Fitting a helical minibinder to a response regulator

An oily patch on a protein surface poses a problem of fit. A binder has to cover the nonpolar side chains closely enough to displace water, without crowding them or stranding nearby polar groups. This site, on a response regulator from Flavobacteriaceae, mixed leucine, isoleucine and aromatic rings with charged residues and loop backbone.

The target sequence was: MANRLHVVLADDDDDDRMIFEDAFNQVRIGHTLDMVDDGYALMQYLENATEFPDIIFLDLNMPGKSGKECLKEIRADPKFREVAVAIYSTSASATDLEDTFIAGANIYVKKPSDFLELKKILAHILSISKLYVTDGLNRNNFMMSFLEGPKVRTPKSAIVLPLDIPPDVRLN

The starting minibinder, 65 residues long, was: SEELRAKAEEIVERLRGFIQAQKDPEPIMAALRQRVDRVVRENPGIDAEALARTAFRLAMELIEQ

The two are predicted to dock like this:
């Protein structure tokens, strides 16, 4: 059986959703992506879900209900304790990093400016998530695989070395 | 509280070498997340946000050294 991941993107920017979907579809067939365009829609999606997502990519700057508000609500509800949350933001200010860490985010991703970099980031994150699902590891160990990887780097230093897509993720 | 701070200090001390070698906040945040979550799970009455805040700030202080 293919190791299928269920991914949700919450982002109010139409262009960012389109770019993310394009990158996601080029990374690997067999994973599913659902997208919502605001925080209220995200929370409704979760309350109505029959199967919870494996990972949510969460934009911080959504009008109405912000990403930080969604994160707090997700972490306050025991139903969603095992859902991974990757912050997906245009900036990585010290305040946003601290606030989202305190609220319970698993990963912080600064939105890349380059489409190839976005594909590499998605390939990396989905590869790590797939390993946990395949091996039966719970979400609490997700971050340890990220840290123990031989080349654990944030995207902000990726410009120095142009890299190919990881070997376990092929793009046509 | 004194107990909460002691637990935060233990978390950060176990990661001292990683924190000082890594320096980038995002991987450090990930390492802290796992250990903070474990302490919260093992101590159900603990203030999870206060623990996370204290651990995060202690780790950032180590980066600055």
């Amino acid at each position: 059986m293919a190791n299928r991941l269920h991914v949700v993107l919450a982002d109010d920017d139409d262009d960012d959703r389109m770019i993310f979907e394009d990158a996601f579809n080029q990374v690997r067939i067999g994973h599913t992506l659902d997208m919502v365009d605001d925080g209220y829609a995200l929370m409704q999606y979760l309350e109505n879900a029959t199967e919870f997502p494996d990972i949510i990519f969460l934009d911080l700057n959504m009008p109405g209900k912000s990403g930080k508000e969604c994160l707090k609500e997700i972490r306050a509800d025991p139903k969603f304790r095992e859902v991974a949350v990757a912050i997906y933001s245009t900036s990585a200010s010290a305040t946003d990093l601290e606030d989202t860490f305190i609220a319970g985010a698993n990963i912080y991703v600064k939105k890349p400016s380059d489409f190839l970099e976005l594909k590499k980031i998605l390939a990396h994150i989905l590869s790590i998530s797939k390993l946990y699902v395949t091996d039966g590891l719970n979400r609490n160990n997700f971050m340890m695989s990220f840290l123990e990887g031989p080349k654990v780097r944030t995207p902000k230093s990726a410009i120095v070395l142009p890299l190919d897509i990881p070997p376990d993720v092929r793009l046509n | 509280s004194e107990e909460l701070r002691a637990k935060a200090e233990e978390i950060v001390e176990r990661l001292r070498g990683f924190i000082q070698a890594q320096k980038d906040p995002e991987p450090i945040m990930a390492a802290l997340r796992q250990r903070v979550d474990r302490v919260v799970r093992e101590n159900p009455g603990i203030d999870a946000e206060a623990l996370a805040r204290t651990a995060f700030r202690l780790a950032m202080e180590l980066i600055e050294q």

Every structure and effect on binding here was a model's prediction, not a measurement.

At the start, the binder's second helix laid Met29, Leu32 and Arg33 against the target's Phe101. Its third helix added Ala52 and Phe56 around the same ring, covered the target's Ile102, and made a salt bridge from Arg57 to the target's Glu98. In each round, a script made one or two swaps in the incumbent, the best design so far.

Round 1 tried P27A in the second helix, where the proline only grazed the target's Leu147. Computed binding went up, and the variant became the incumbent. The binder shifted, but alanine made the same faint contact, so the contacts did not explain the gain. Alanine may have steadied the helix by supplying the backbone hydrogen bond donor that proline lacks.

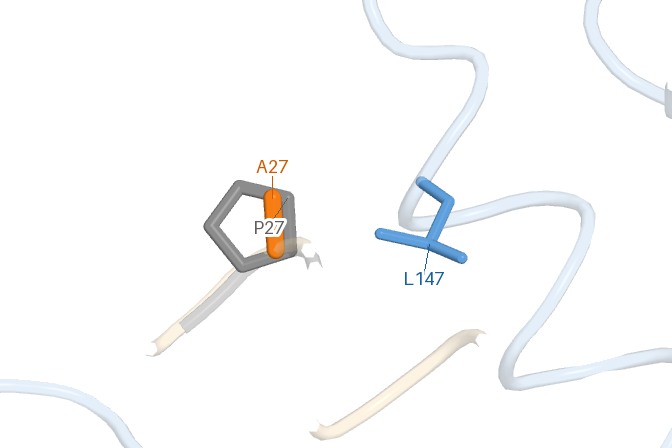
P27A near the target's Leu147, with the old binder laid onto the new pose, the old side chain gray, the new one orange and the target residue blue. Only one of the repeated predictions is pictured each time, with dashes for its possible hydrogen bonds; the text goes by what most predictions agree on, which may be fewer bonds.

Round 2 tried F18S+A52M. Phe18, in the binder's first helix, had no consistent target contact, while Ala52 rested on the target's Phe101. The pair was far less likely to bind, by the model, and was dropped. The binder could not be placed with confidence, leaving no contacts to read and no way to divide the blame.

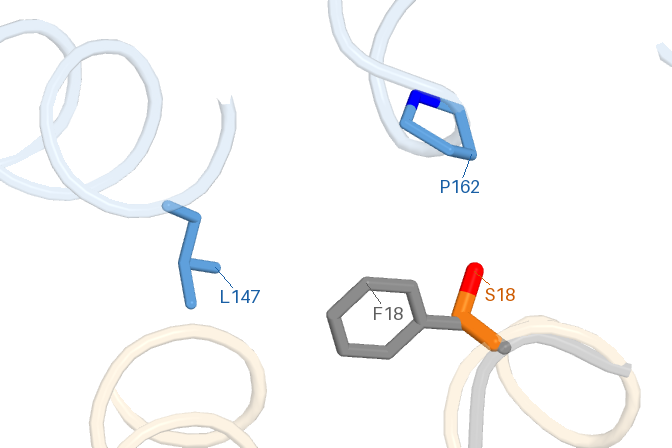
F18S, laid onto the earlier design's pose, with the target's Leu147 and Pro162.

In round 3, M29I+A31L replaced a methionine lying against the target's Phe101, Ala105 and Tyr108, and an alanine that brushed its Met144. Computed binding held about level, and the incumbent stayed. Ile29 met the target's Leu97 and Phe101, Leu31 reached its Leu147, and the binder's Ala30 picked up its Phe146. These gains may have offset the lost contacts with Ala105 and Tyr108.

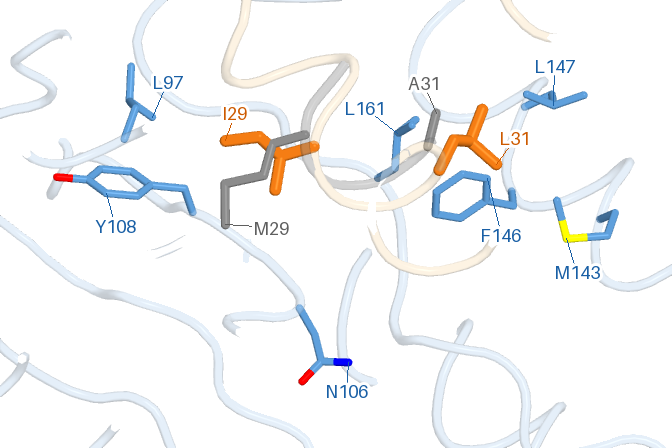
M29I+A31L among target residues including Leu97, Tyr108, Phe146 and Leu147.

Round 4 brought Q22W+R53K. The binder's Gln22 had skimmed the target's Lys151, and Arg53 had leaned on its Ile102. The modelled interface deteriorated, and neither swap was kept. The tryptophan scarcely reached the target's Arg153, while the lysine retained Ile102. A large ring left with little to cover may have been a liability, but the swaps were not tested separately.

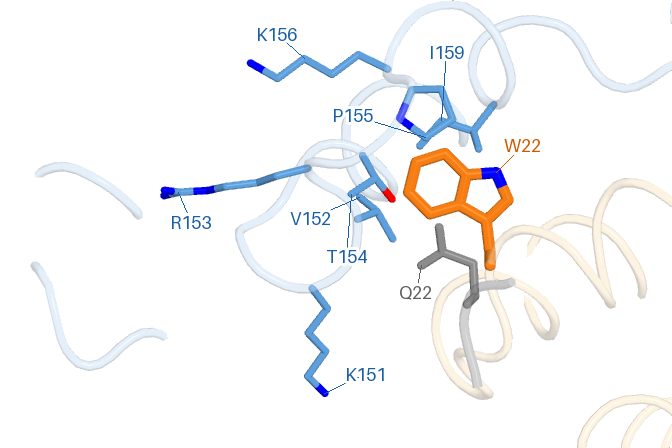
Q22W beside target residues including Lys151, Val152 and Arg153.

Round 5 made A31P+R38N, both in the second helix. Ala31 had only a glancing contact with the target's Met144, and Arg38 had no regular partner. Computed binding went up sharply, and both swaps were carried forward. In a shifted pose, Pro31 sat against the target's Leu147, Ala30 gained its Phe146, and Met29 traded its Ala105 for Leu97. The binder's Arg33 now packed against Ala105 instead of hydrogen bonding to its backbone, while Asn38 made no lasting contact. A change in helix shape or charge may have reseated the binder, though neither swap could be credited alone.

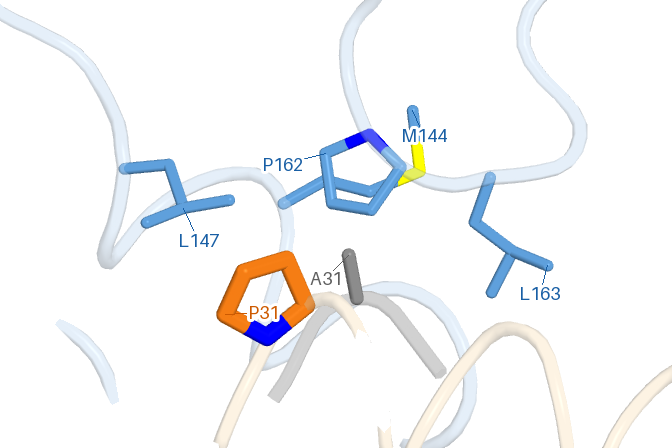
A31P with the target's Met144, Leu147, Pro162 and Leu163.

Round 6 put the original proline back with A27P, at a position that by then made no steady contact. The design was less likely to bind, by the model, so alanine remained. Pro27 also found no partner, yet the binder took a different pose. As in round 1, this suggested an effect through the helix backbone.

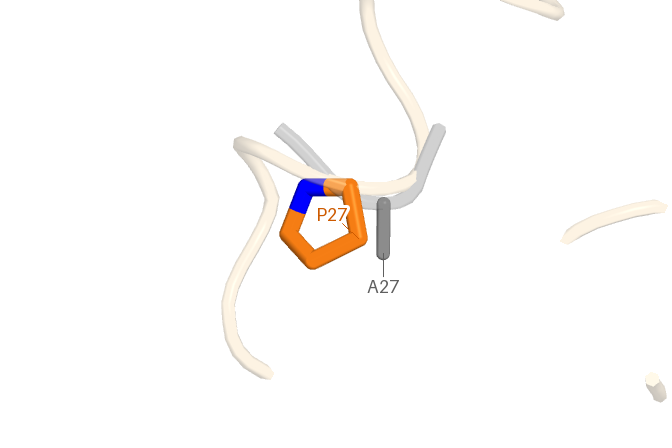
A27P, with the old binder laid onto the new pose and no target residue close enough to draw.

Round 7 tested M29F, where the methionine touched the target's Leu97, Phe101, Ile107 and Tyr108. The modelled interface improved, making this the new incumbent. Phe29 kept those partners and added the target's Thr100, Ala105 and Asn106. Nearby, the binder's Ala30 gained Ile107 and its Glu26 lost Tyr108. The broad, rigid ring probably filled the space between the target's helix and strand better than a flexible chain had.

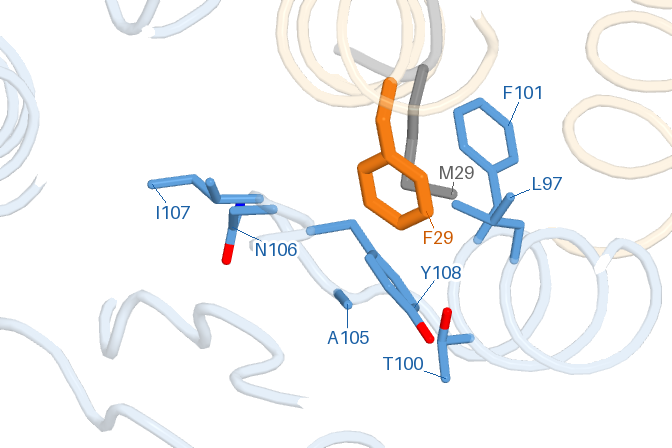
M29F with the target's Leu97, Thr100, Phe101 and Ala105 through Tyr108.

Round 8 combined E42P+F56V. The binder's Glu42 had no settled contact, whereas Phe56 lay across the target's Leu97, Glu98 and Phe101. Computed binding went down steeply, and the pair was discarded. Val56 lost Leu97 and touched the target's Ile102 instead. New polar links, from Gln34 to the backbone of the target's Asn140 and from Arg41 to its Glu82, did not rescue the design. Losing the ring, putting proline into the second helix, or both could have been responsible.

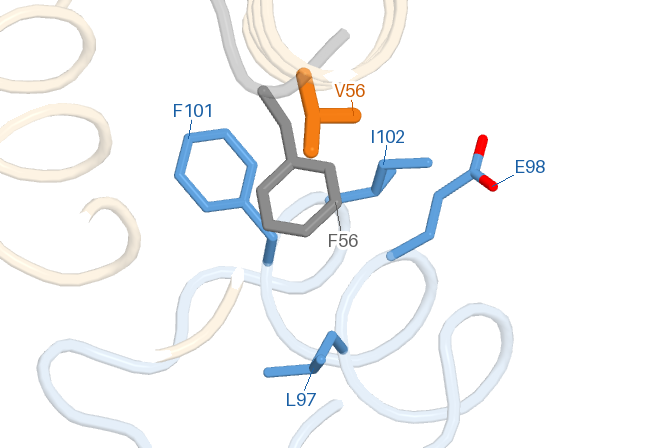
F56V with the target's Leu97, Glu98, Phe101 and Ile102.

Round 9 changed the small side chain facing the target's Phe101, through A52D. The modelled interface deteriorated, and the incumbent stood. Asp52 touched the target's Phe101 and Ile102, but the binder's Val36 came away from Phe101. The added bulk likely disturbed a close fit, and a carboxylate is costly to bury among hydrocarbons.

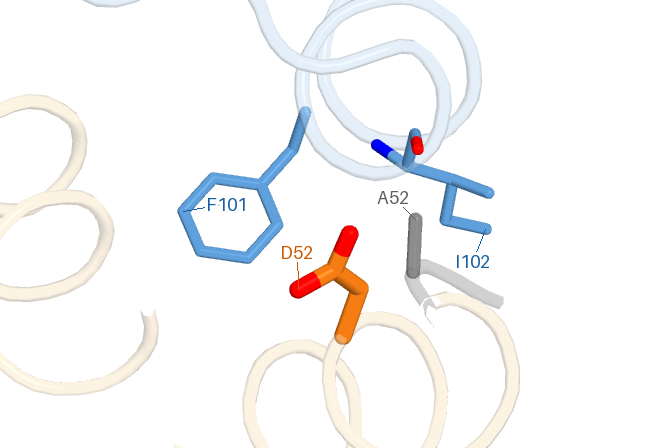
A52D beside the target's Phe101 and Ile102.

In round 10, F18N replaced a first-helix ring that had no stable hold on the target. Computed binding was essentially unchanged, and the swap was not adopted. Asn18 had no regular partner either, suggesting that this position contributed little to the interface.

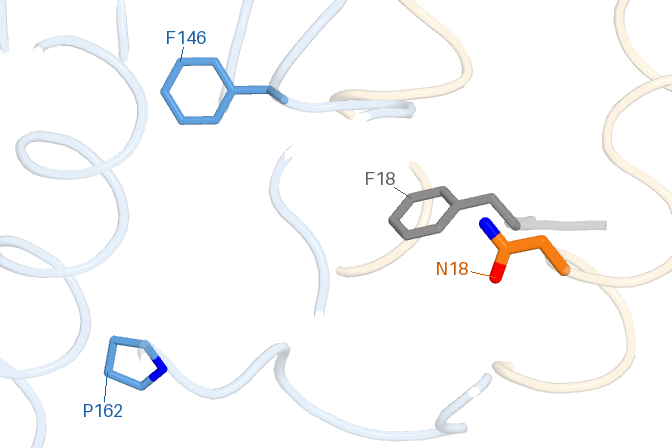
F18N with the target's Phe146 and Pro162.

Round 11 tried F29Y, adding a hydroxyl to the ring nestled among the target's Leu97, Phe101, Tyr108 and their neighbours. The variant was about as likely to bind, by the model, and phenylalanine stayed. Tyr29 kept most of the packing and hydrogen bonded to the target's Thr100 and to the backbone of Thr100 and Phe101. Those bonds may only have repaid the cost of taking the hydroxyl out of water.

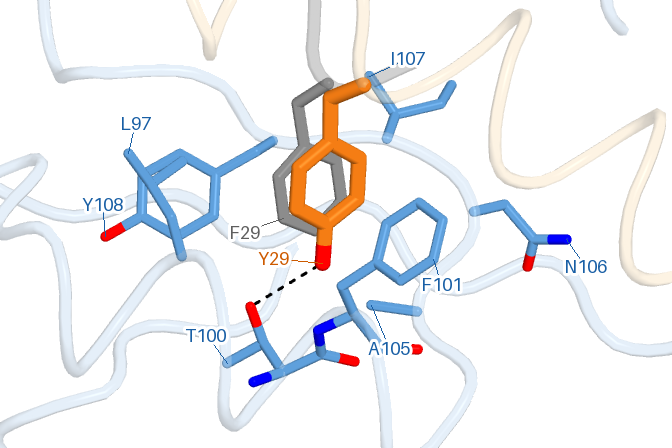
F29Y among target residues including Leu97, Thr100, Phe101 and Tyr108.

Round 12 applied F56Y to the ring covering the target's Leu97, Glu98 and Phe101. The modelled interface fared about the same, leaving the incumbent in place. Tyr56 covered the same residues, so the ring probably did the work and the hydroxyl was simply tolerated.

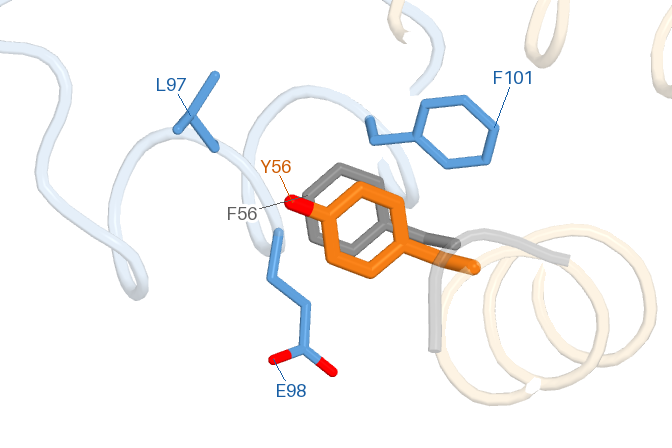
F56Y with the target's Leu97, Glu98 and Phe101.

Round 13 introduced F29S+Q34M. Phe29 spanned the target's helix, loop and strand around Phe101, while Gln34 lay against the target's Tyr132 and hydrogen bonded to it. Computed binding went down by a wide margin, and both swaps were rejected. The binder adopted a different pose, in which neither new residue held a contact. Removing the ring was a plausible cause, but the lost hydrogen bond could also have mattered.

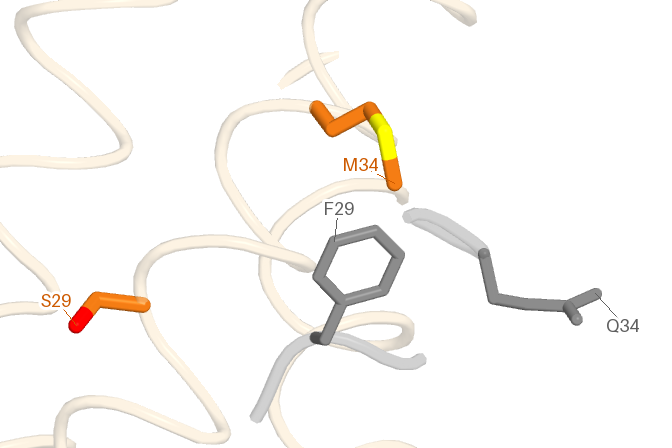
F29S+Q34M, with the old binder laid onto the new pose and no target residue near enough to show.

Round 14 tried V36I, lengthening a second-helix side chain that touched the target's Phe101. This made the design less likely to bind, by the model, and valine was retained. Ile36 still touched Phe101, so the contacts offered no clear explanation. The pose shifted, perhaps because there was little room for another carbon.

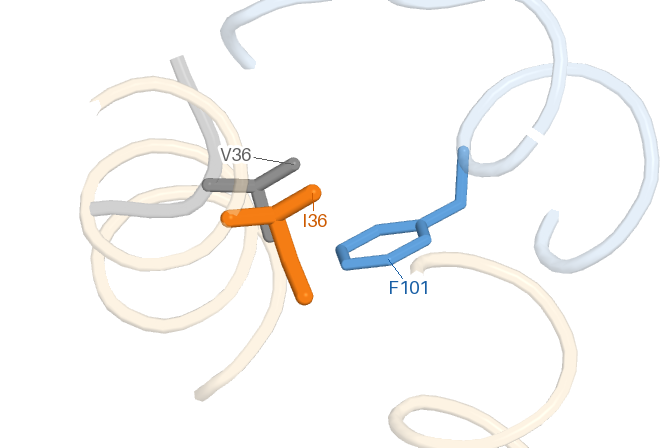
V36I beside the target's Phe101.

Round 15 tested A52M alone, again replacing the alanine against the target's Phe101. The modelled interface deteriorated badly, and the incumbent remained. Met52 reached the target's Phe101 and Ile102, while the binder's Arg57 gained packing with Glu98 and its Arg33 lost Ala105. With both a charged and an oily replacement disfavored, size looked like the shared problem. This swap might also have accounted for round 2.

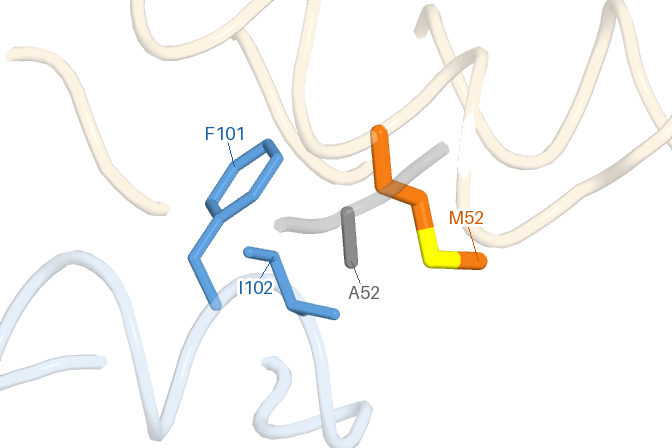
A52M beside the target's Phe101 and Ile102.

Round 16 returned to the first-helix phenylalanine, still without a steady target partner, with F18M. Computed binding hardly moved, and the swap was left out. Met18 made no consistent contact, supporting the idea that this position tolerated quite different side chains.

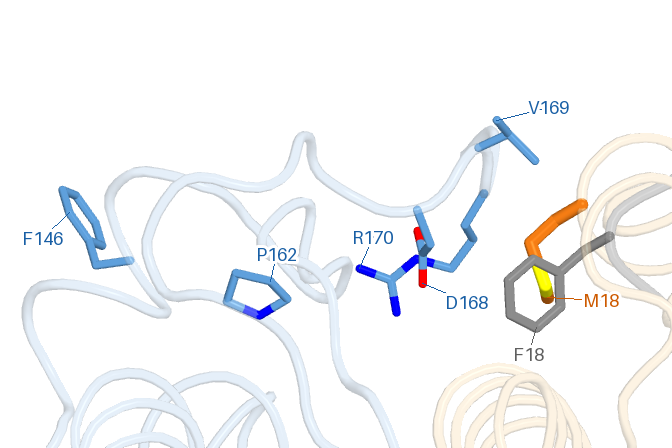
F18M with target residues including Phe146, Pro162 and Val169.

Round 17 reversed an earlier swap with P31A. The proline by then had no persistent target contact. The design was about equally likely to bind, by the model, and proline stayed. Ala31 just brushed the target's Leu147. Proline thus seemed dispensable in this background, which raised the possibility that R38N had mattered in round 5. That remained unproven, since M29F had arrived in between.

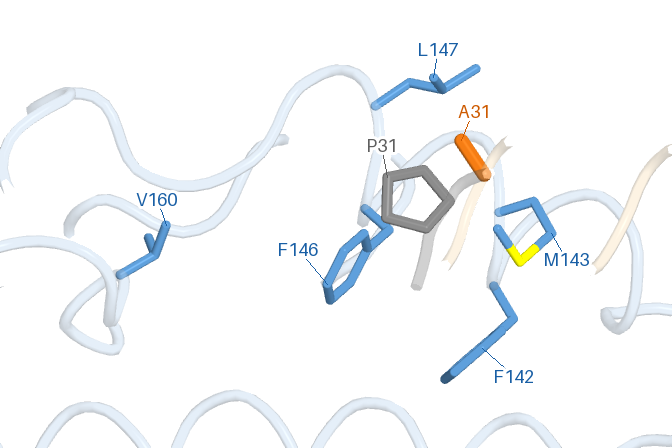
P31A with target residues including Met143, Phe146 and Leu147.

The best design overall carried P27A+M29F+A31P+R38N. It was far more likely to bind than the start, by the model, and its interface was predicted with confidence.

Its sequence was: SEELRAKAEEIVERLRGFIQAQKDPEAIFAPLRQRVDNVVRENPGIDAEALARTAFRLAMELIEQ

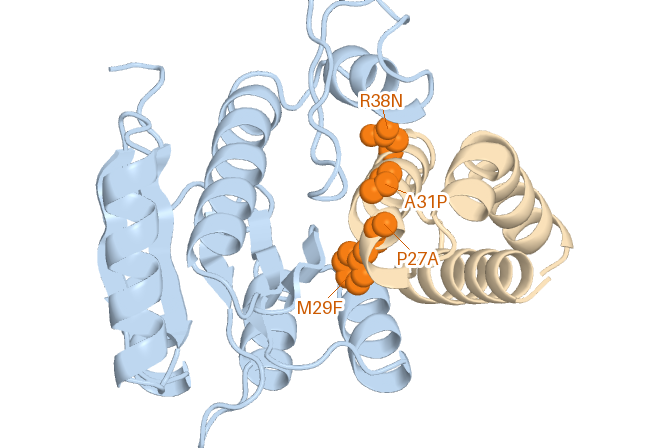
The whole final complex, with the target pale blue, the binder pale orange and the side chains that differ from the start as orange spheres.

The predictions favored a binder that enclosed the target's Phe101 with two helices. They preferred an aromatic ring at binder position 29, reaching from the target's Leu97 to its Ile107 and Tyr108. A second ring at 56 probably helped too, although it was removed only in a paired swap. Phenylalanine and tyrosine served about equally at both positions. The fit looked tight elsewhere around Phe101, with alanine favored at binder position 52 and valine over isoleucine at 36.

Other contacts completed the modelled interface without being tested singly. The binder's Leu32 touched the target's Phe101, and Glu49 and Arg53 covered its Ile102. Arg33 hydrogen bonded to the backbone of the target's Phe101, Gln34 bonded to its Tyr132, and Arg57 formed a salt bridge with its Glu98.

The predictions argued against proline at binder position 27, extra bulk at 36 or 52 and, less certainly, small side chains at 29 or 56. Added contacts or hydrogen bonds did not reliably raise computed binding, and a larger side chain seemed to help only where the target had room for it.